# Mutating an antibody Fv against Ycf54

The target is the uncharacterized protein Ycf54 from Pyropia yezoensis.

Target sequence: MTTYYFALASQNFLLVQEPLEEVFRERVNYYQSNNKAIDFWLIPNPSFLEKPEMISFKNLVPKDAVAIISTNPIFINWLKLRIGYICIGQFEDNLQLSEESLNITVLTDKI

Starting Fv, with VH and VL each numbered sequentially: VH: EVQLVQSGAEVKKPGESLKISCKGSGYDFEDDIIGWVRQMPGKGLEWMGYIFSEDGSSRYSEKFKVQVTISADKSISTAYLQWSSLKASDTAMYYCARPDVLEPLFGNKEVWGQGTLVTVSS VL: DIVMTQTPLSLSVTPGQPASISCRSSQSLDDGLGRGYLHWYLQKPGQSPQLLIYEVSNRASGVPDRFSGSGSGTDFTLKISRVEAEDVGVYYCMQFLTAVGTFGQGTKVEIK

Here is the predicted structure of the unmutated complex.
């Protein structure tokens, strides 16, 4: 069981309206410069919202949700400070991150 | 024990520069948020801004963003508040804080420094 | 700039009696999940501020249960069920809807 922390919003807000690509590029570059392994992931339509304890989050973002998750709660707080209006929470699970997550490196390598 | 210790009181003249410090101990400063609060004599509290010490990013209240610079040196666990040119109206008590309310996912204990009195007079 | 307005600005209370402080914000402090970004601080005479209540109604560590917070949207209340001598000081409401916070003007509480 691993504790995951998340930031949640609609795909339209987070992937279209917000400059998330630039935010991730900044953070990935910081990690690379400090030899840190990536510990955050982008998960469109996250299955963890189907958990019974997540009903309030599911109701707030009922369709086309996306989550940014991390095992590091400091990173999720960093996102909240930068993006502002996103929902934050946590859950425990044994996620298969390679199956659900988008490759953050692909999102940041457009240039 | 988690502590924030601020530099001592300052007496300055208008136009002089000043840099006051806030040193953290008893925790990992590298992943921390340090805020600054002003209290003018006989007045209430005013939020000035914060720094995220991990990457050095900061954000200011609009009132303060051209008046001060907030910075940090995480190698010595220290945050700074700096003026390039002091005014008499900068006379105040300045607190640093580690505000738990900006870290809602984990219950770090909120900690305040003891305050630094800055007096600016001719 | 979210403006925070406290009432009253001064309060004189007989020991053992209740006290109530109101705080109004110029815009809603809710995040849609029932989290309110409204906090309460106490600054005792000669001391640094200390957190009392976070997110409207949650007591900070070590805060006695005679302190309670309530409210939503733009209207919030701090109550002290029985005021004690150690409760003297200035109480501030504070919003952190974003990381650019603002404090109310403060309410000075004194013991008669």
């Amino acid at each position: 069981m691993t504790t995951y922390y998340f930031a949640l919003a609609s795909q339209n807000f987070l992937l279209v309206q917000e400059p998330l690509e630039e935010v991730f590029r900044e953070r990935v570059n910081y990690y690379q410069s400090n030899n840190k392994a990536i510990d955050f992931w982008l998960i469109p339509n996250p299955s963890f919202l189907e958990k019974p304890e997540m009903i309030s989050f599911k109701n707030l973002v009922p369709k086309d949700a996306v989550a940014i998750i991390s095992t590091n709660p400091i990173f999720i707080n960093w996102l909240k400070l930068r993006i502002g209006y996103i929902c934050i929470g946590q859950f425990e699970d044994n996620l298969q991150l390679s199956e659900e997550s988008l490759n953050i490196t692909v999102l940041t390598d457009k240039i | 024990e988690v502590q924030l210790v601020q530099s001592g009181a300052e007496v300055k003249k208008p136009g002089e520069s000043l840099k006051i410090s806030c040193k953290g101990s008893g925790y990992d400063f590298e992943d921390d948020i340090i805020g600054w609060v002003r209290q003018m004599p006989g007045k209430g509290l005013e939020w000035m801004g914060y720094i995220f010490s991990e990457d050095g990013s900061s954000r200011y209240s609009e009132k303060f963003k051209v008046q001060v610079t907030i910075s940090a040196d995480k190698s010595i666990s220290t945050a700074y508040l700096q003026w390039s040119s002091l005014k008499a109206s900068d006379t105040a008590m300045y607190y640093c804080a580690r505000p738990d309310v900006l870290e809602p996912l984990f219950g770090n204990k909120e900690v305040w420094g003891q305050g630094t009195l800055v007096t600016v007079s001719s | 700039d979210i403006v925070m307005t406290q009432t009253p600005l001064s309060l004189s209370v007989t020991p053992g009696q209740p006290a109530s402080i109101s705080c109004r914000s110029s815009q809603s402090l809710d995040d849609g999940l029932g989290r309110g970004y409204l906090h309460w601080y106490l600054q005792k005479p000669g001391q640094s501020p200390q957190l009392l209540i976070y997110e409207v109604s949650n007591r900070a560590s070590g805060v006695p249960d005679r302190f309670s917070g309530s409210g939503s949207g733009t209207d919030f209340t701090l109550k002290i069920s029985r005021v004690e001598a150690e409760d003297v000081g200035v109480y501030y409401c504070m919003q952190f809807l974003t990381a650019v916070g603002t404090f109310g003007q403060g309410t000075k509480v004194e013991i008669k």

All structures here are computational predictions, and each outcome is calculated from the modelled interface rather than measured.

## CDR-L3 and the VH loops

The first mutant, VL L97I in CDR-L3, is predicted to bind slightly more tightly than the starting design. Leucine has no consistent contact with the target, whereas isoleucine rests against target Y85. Branching closer to the backbone may present a better surface to that ring. This mutant becomes the parent.

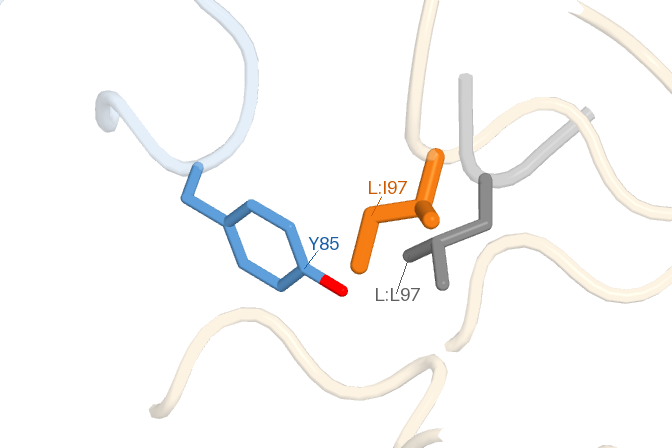
VL L97I beside target Y85, with the old side chain gray, the new one orange and the target blue. These views use one predicted model apiece and draw its polar contacts as dashes; only those that persist from model to model count as bonds in the text.

Combining VH E54W with VL L33M/I97F lowers predicted affinity. In the parent, VH E54 in CDR-H2 forms a salt bridge with target R27, VL L33 in CDR-L1 touches target F57, L60 and C87, and VL I97 meets target Y85. The mutant cannot be placed reliably on the target, so no single mutation can be blamed, and the parent stays.

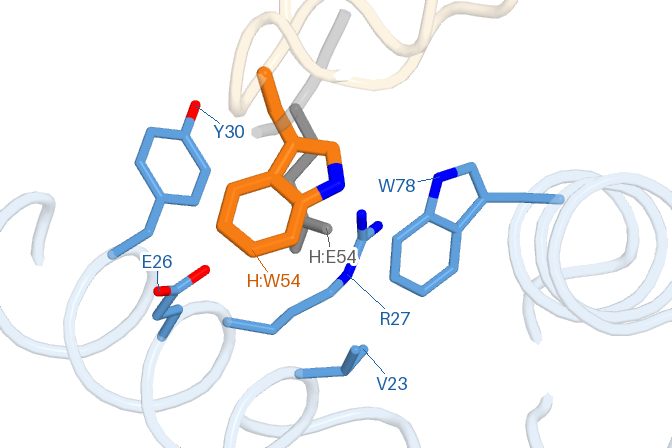
VH E54W near target E26, R27, Y30 and W78, with the parent overlaid on the new pose.

VH P104W with VL I97F leaves predicted affinity about the same. In CDR-H3, the proline touches target I88, while tryptophan also reaches target Y5, P73, I76 and G89 and hydrogen-bonds to Q90. Neighbouring VH L105 loses target Y5 and P73, so the larger ring may mostly take over surface already covered. VL F97 keeps the contact with target Y85. Neither mutation is kept.

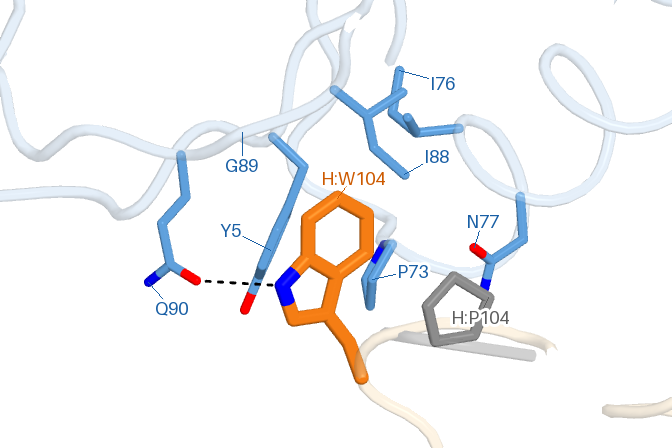
VH P104W among target Y5, P73, I76, I88 and Q90, with the parent overlaid.

VH D55G paired with VL L33Y performs much like the parent in silico. VH D55, in CDR-H2, has mixed surroundings: it forms a salt bridge with target R27, touches Y30 and hydrogen-bonds to W78, but lies near the negative charge of E26. Glycine gives up both attraction and repulsion. VL Y33 retains target L60 and C87 and trades F57 for V61 and I86. These changes may cancel, and the parent stands.

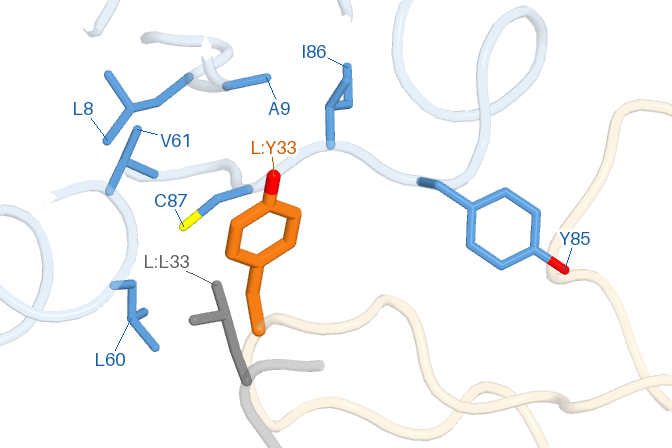
VL L33Y near target L60, V61, I86 and C87, with the parent overlaid.

The VH D31Q/D55G/L105H mutant is predicted to bind more weakly and is set aside. Besides VH D55, it replaces D31 in CDR-H1, which touches target I74, and L105 in CDR-H3, which lies against target Y5, P73, I76, N77 and I88. Histidine might suit that largely nonpolar patch poorly, but the mutant yields no dependable structure of the complex to check this against.

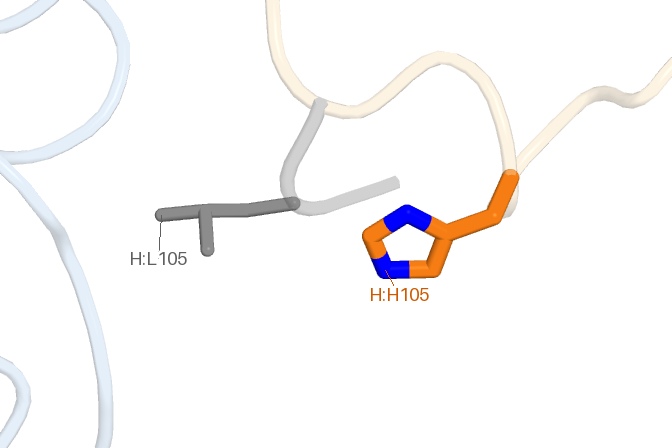
VH L105H with the parent overlaid and no target residue near enough to draw.

## CDR-H2 and CDR-L1

Reversing a CDR-H2 charge with VH R59D makes little difference to predicted affinity. Arginine hydrogen-bonds to the backbone of target L81 but sits close to the positive target R82. Aspartate makes no stable contact, so relief from repulsion may be offset by the lost bond. The parent keeps its arginine.

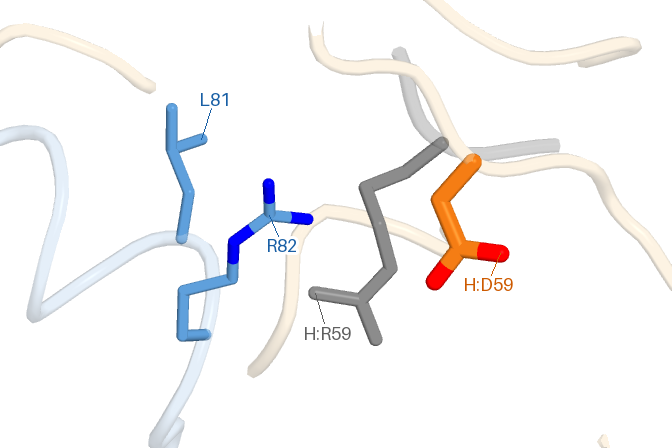
VH R59D beside target L81 and R82.

With VH Y50M/D55S and VL G32W, predicted affinity holds level. In CDR-L1, glycine only grazes target L60, whereas tryptophan contacts target L8, A9, V61 and P62 and bonds to the L8 backbone. In CDR-H2, however, M50 loses the tyrosine's hydrogen bond to target R82, and S55 keeps only the contact with target Y30. Gains in VL plausibly balance losses in VH, and nothing is carried forward.

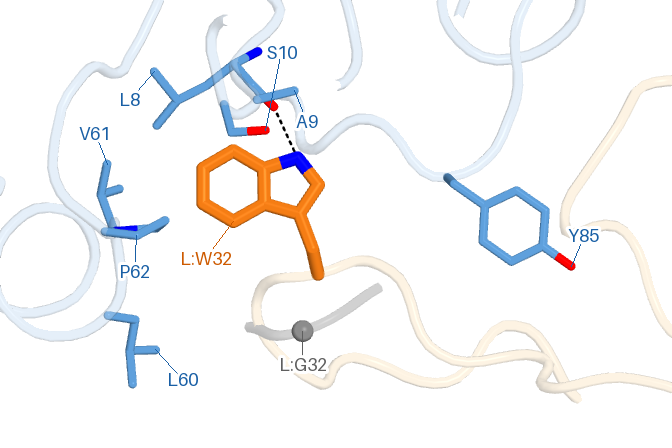
VL G32W near target L8, A9, V61 and P62, with the parent overlaid.

VH S57D, in CDR-H2, roughly matches the parent in silico and is not adopted. Serine's hydrogen bond to target R82 becomes a salt bridge, but the new carboxylate also approaches target E26. With opposite target charges so close together, an acid here probably pays for what it gains.

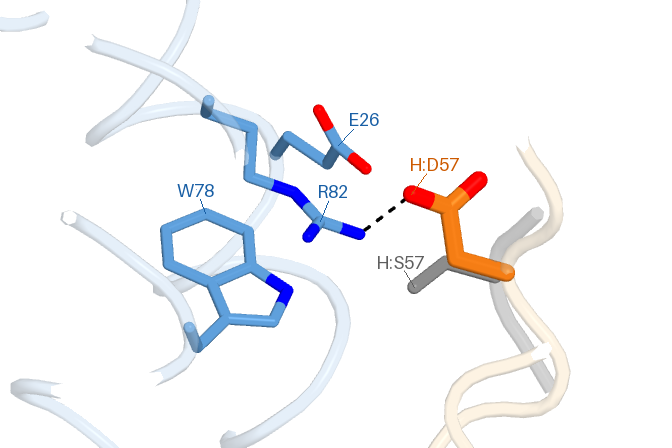
VH S57D with target E26, W78 and R82.

For VH D55W plus VL L33Y/R35V, predicted affinity falls steeply, and the parent is retained. The mutations remove the salt bridge from VH D55 to target R27 and alter CDR-L1, where L33 lies against target F57, L60 and C87 and R35 skims target I88. No trustworthy binding orientation emerges. VL L33Y is tolerated alongside VH D55G, which casts suspicion on the other mutations or on the combination.

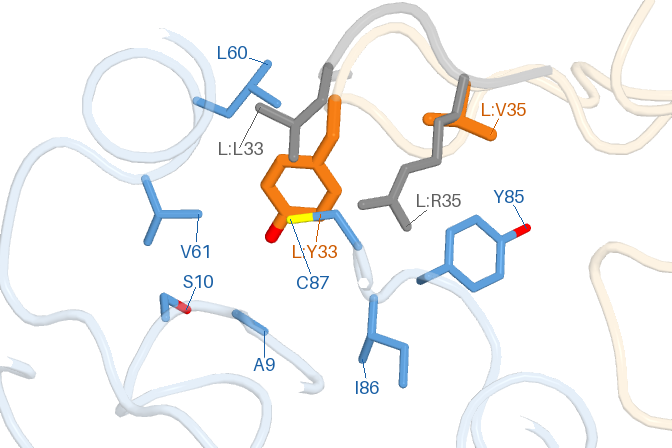
VL L33Y/R35V near target L60, V61, Y85 and C87, with the parent overlaid.

VH L102S together with VL G32L raises predicted affinity. In CDR-H3, a leucine that hardly reaches target L81 gives way to a serine against target N77. In CDR-L1, leucine replaces glycine's marginal contact with packing against target A9 and Y85, and its main chain hydrogen-bonds to that of Y85. Anchoring this target loop is a plausible source of the gain, although neither mutation is tested alone. Both enter the parent.

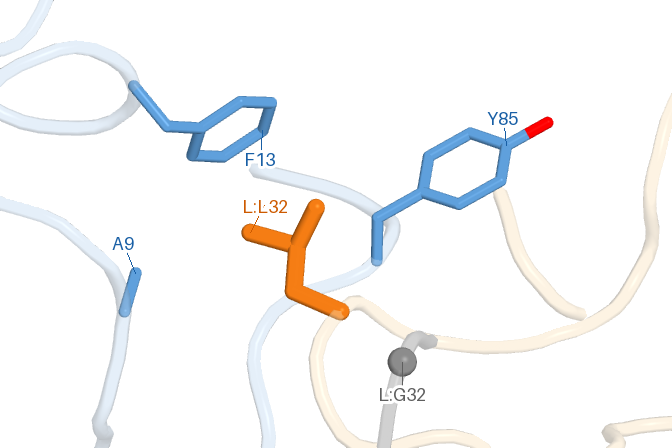
VL G32L near target A9, F13 and Y85, with the previous parent overlaid.

VH D55M/P99S/E110D outperforms that parent in silico and replaces it. Methionine gives up aspartate's salt bridge but lies across target E26, R27, Y30 and W78 without charge repulsion. A flexible, neutral chain may suit this mixture of charges and rings. VH positions 99 and 110, in CDR-H3, make no lasting target contact before or after, though they could act indirectly. Elsewhere, VL D31 gains a salt bridge with target K80, and VL I97 a backbone hydrogen bond with target G84.

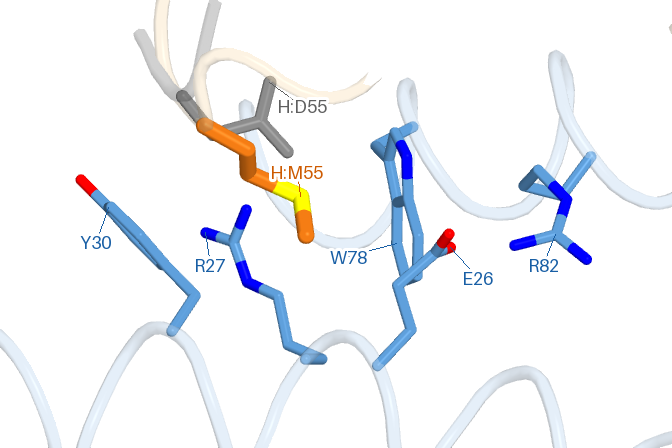
VH D55M with target E26, R27, Y30 and W78.

## The target's Y85 loop and the adjoining helix

VL Q27N/I97E is predicted to bind far more weakly and is dropped. In CDR-L1, the shorter asparagine loses glutamine's hydrogen bond to target Y85. Glutamate still touches target Y85 and bonds to its backbone, but lacks isoleucine's backbone bond to target G84. The main-chain link between VL L32 and target Y85 also goes, suggesting that the contacts around this loop depend on one another.

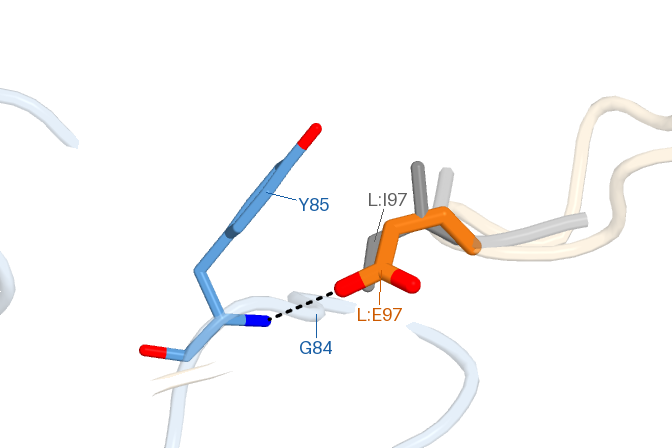
VL I97E beside target G84 and Y85.

Predicted affinity is lower with VH V101L in CDR-H3. Valine touches only target I74, while leucine adds target N77 and W78 and a backbone hydrogen bond to N77. Yet VH I33, VH Y50 and VL F96 all lose contact with target L81. The larger side chain seems to gain its local contacts at the expense of that hydrophobic cluster. Valine stays.

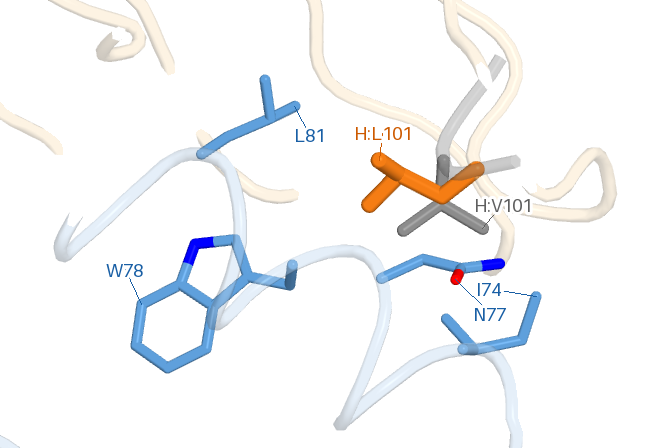
VH V101L among target I74, N77, W78 and L81.

VL T98S, in CDR-L3, probably underperforms in silico and is not kept. Threonine brushes target Y85, and serine makes similarly faint contact with target L81, I83 and G84. Next door, VL I97 loses its packing and backbone bond with target G84, so threonine's methyl group may help hold the loop in shape.

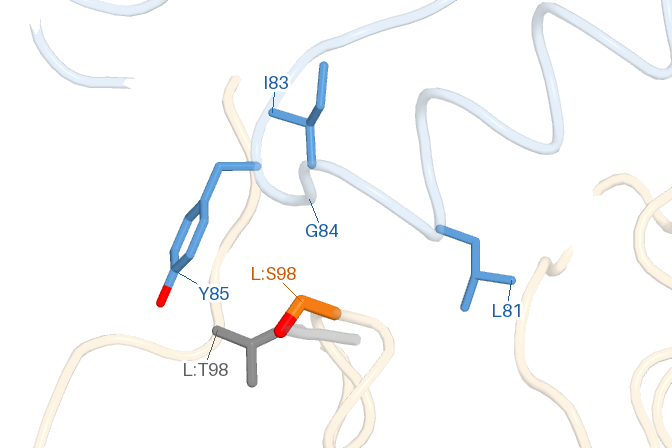
VL T98S near target L81, I83, G84 and Y85.

## Around target Y30, I74 and G84

With VH D31F/M55L/S57F, predicted affinity is much lower, and the parent is unchanged. VH F31 touches target I74 as aspartate does. VH F57, replacing a serine that scarcely meets the target, takes over methionine's patch of target E26, R27, Y30 and W78, leaving VH L55 with R27 alone. VH E54 loses its salt bridge to target R27 and its packing against Y30. Crowding in CDR-H2 may be responsible, but the mutations are not separated.

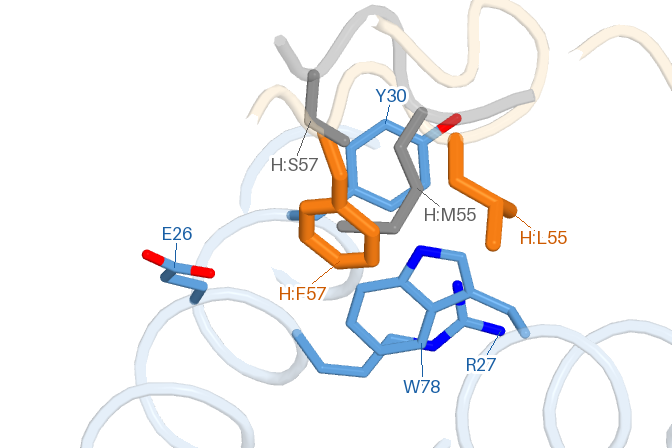
VH M55L/S57F with target E26, R27, Y30 and W78.

VL I97M underperforms the parent in silico. Methionine keeps the contact with target Y85 but loses the packing and backbone bond at G84, and VL L32 loses its backbone bond to target Y85. The same losses accompany glutamate at this position, so they may reflect side-chain shape more than charge. Isoleucine is retained.

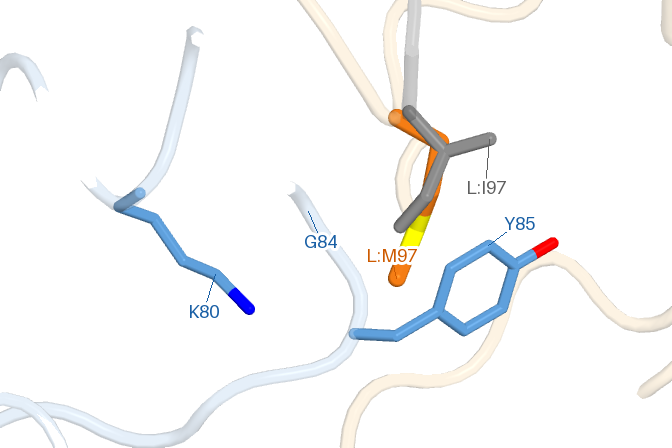
VL I97M near target K80, G84 and Y85.

VH M55I with VL S28L is predicted to bind more weakly and is discarded. Isoleucine holds target Y30 and W78 but no longer reaches E26 and R27. In CDR-L1, the backbone hydrogen bond from position 28 to target Y85 survives. The Fv shifts on the target, and VH D31 and Y50 lose target I74 and L81, respectively. Shorter reach at VH 55 may contribute, though either mutation could cause the shift.

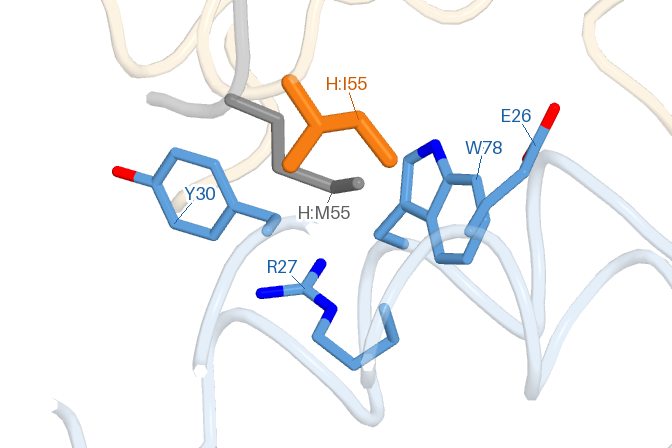
VH M55I with target E26, R27, Y30 and W78.

Predicted affinity falls with VH D31M in CDR-H1, so aspartate stays. Although more hydrophobic, methionine makes only glancing contact with target I74, which aspartate sits against. Farther away, VL Y37 loses target K80 and VL I97 loses its backbone bond to target G84. The local contacts do not explain these distant changes.

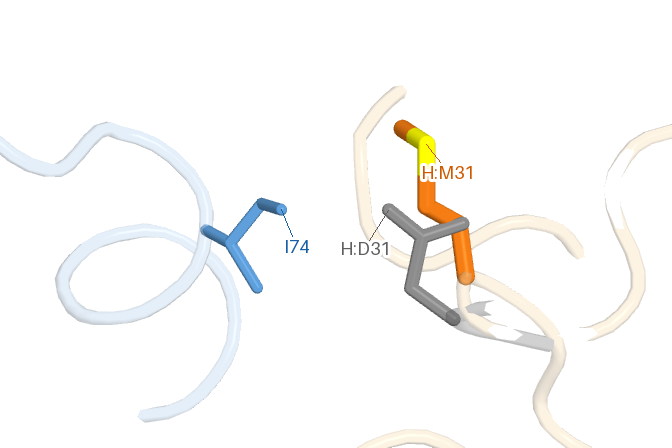
VH D31M beside target I74.

## The whole interface

The best design carries VH D55M/P99S/L102S/E110D and VL G32L/L97I, and its predicted affinity is far higher than that of the starting Fv.

Final sequence: VH: EVQLVQSGAEVKKPGESLKISCKGSGYDFEDDIIGWVRQMPGKGLEWMGYIFSEMGSSRYSEKFKVQVTISADKSISTAYLQWSSLKASDTAMYYCARSDVSEPLFGNKDVWGQGTLVTVSS VL: DIVMTQTPLSLSVTPGQPASISCRSSQSLDDLLGRGYLHWYLQKPGQSPQLLIYEVSNRASGVPDRFSGSGSGTDFTLKISRVEAEDVGVYYCMQFITAVGTFGQGTKVEIK

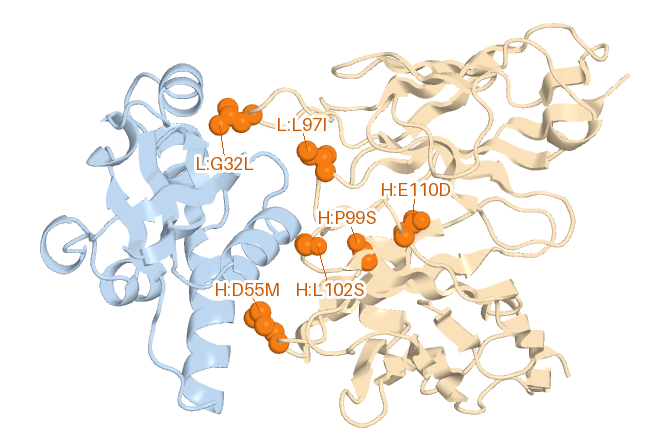
The final complex, with the target pale blue, the Fv pale orange and side chains that differ from the start as orange spheres.

The predictions favor a binder that grips the target's G84 and Y85 through both main chain and side chains. Isoleucine at VL 97 is preferred to leucine or methionine. Leucine at VL 32 accompanies a backbone bond to target Y85, which VL Q27, S28 and D31 also engage. Nearby, acidic VL D31 pairs with target K80, and nonpolar VL L33 covers target L60 and C87.

On the target's helices, the favored arrangement surrounds L81 with the hydrophobic side chains of VH I33, VH Y50 and VL F96, and places compact VH V101 and D31 against target I74. VH E54 supplies the salt bridge to target R27, while a flexible, neutral methionine at VH 55 spans target E26, R27, Y30 and W78. Support for VH M55 and VL L32 comes only from combined mutations.

The predictions give no reason to add acids at VH 57 or 59, and they disfavor the larger replacements tried at VH 31 and 101. Extra bulk often adds contacts without raising predicted affinity. The main changes to avoid are those that loosen the cluster around target L81 or break the backbone bonds to target G84 and Y85.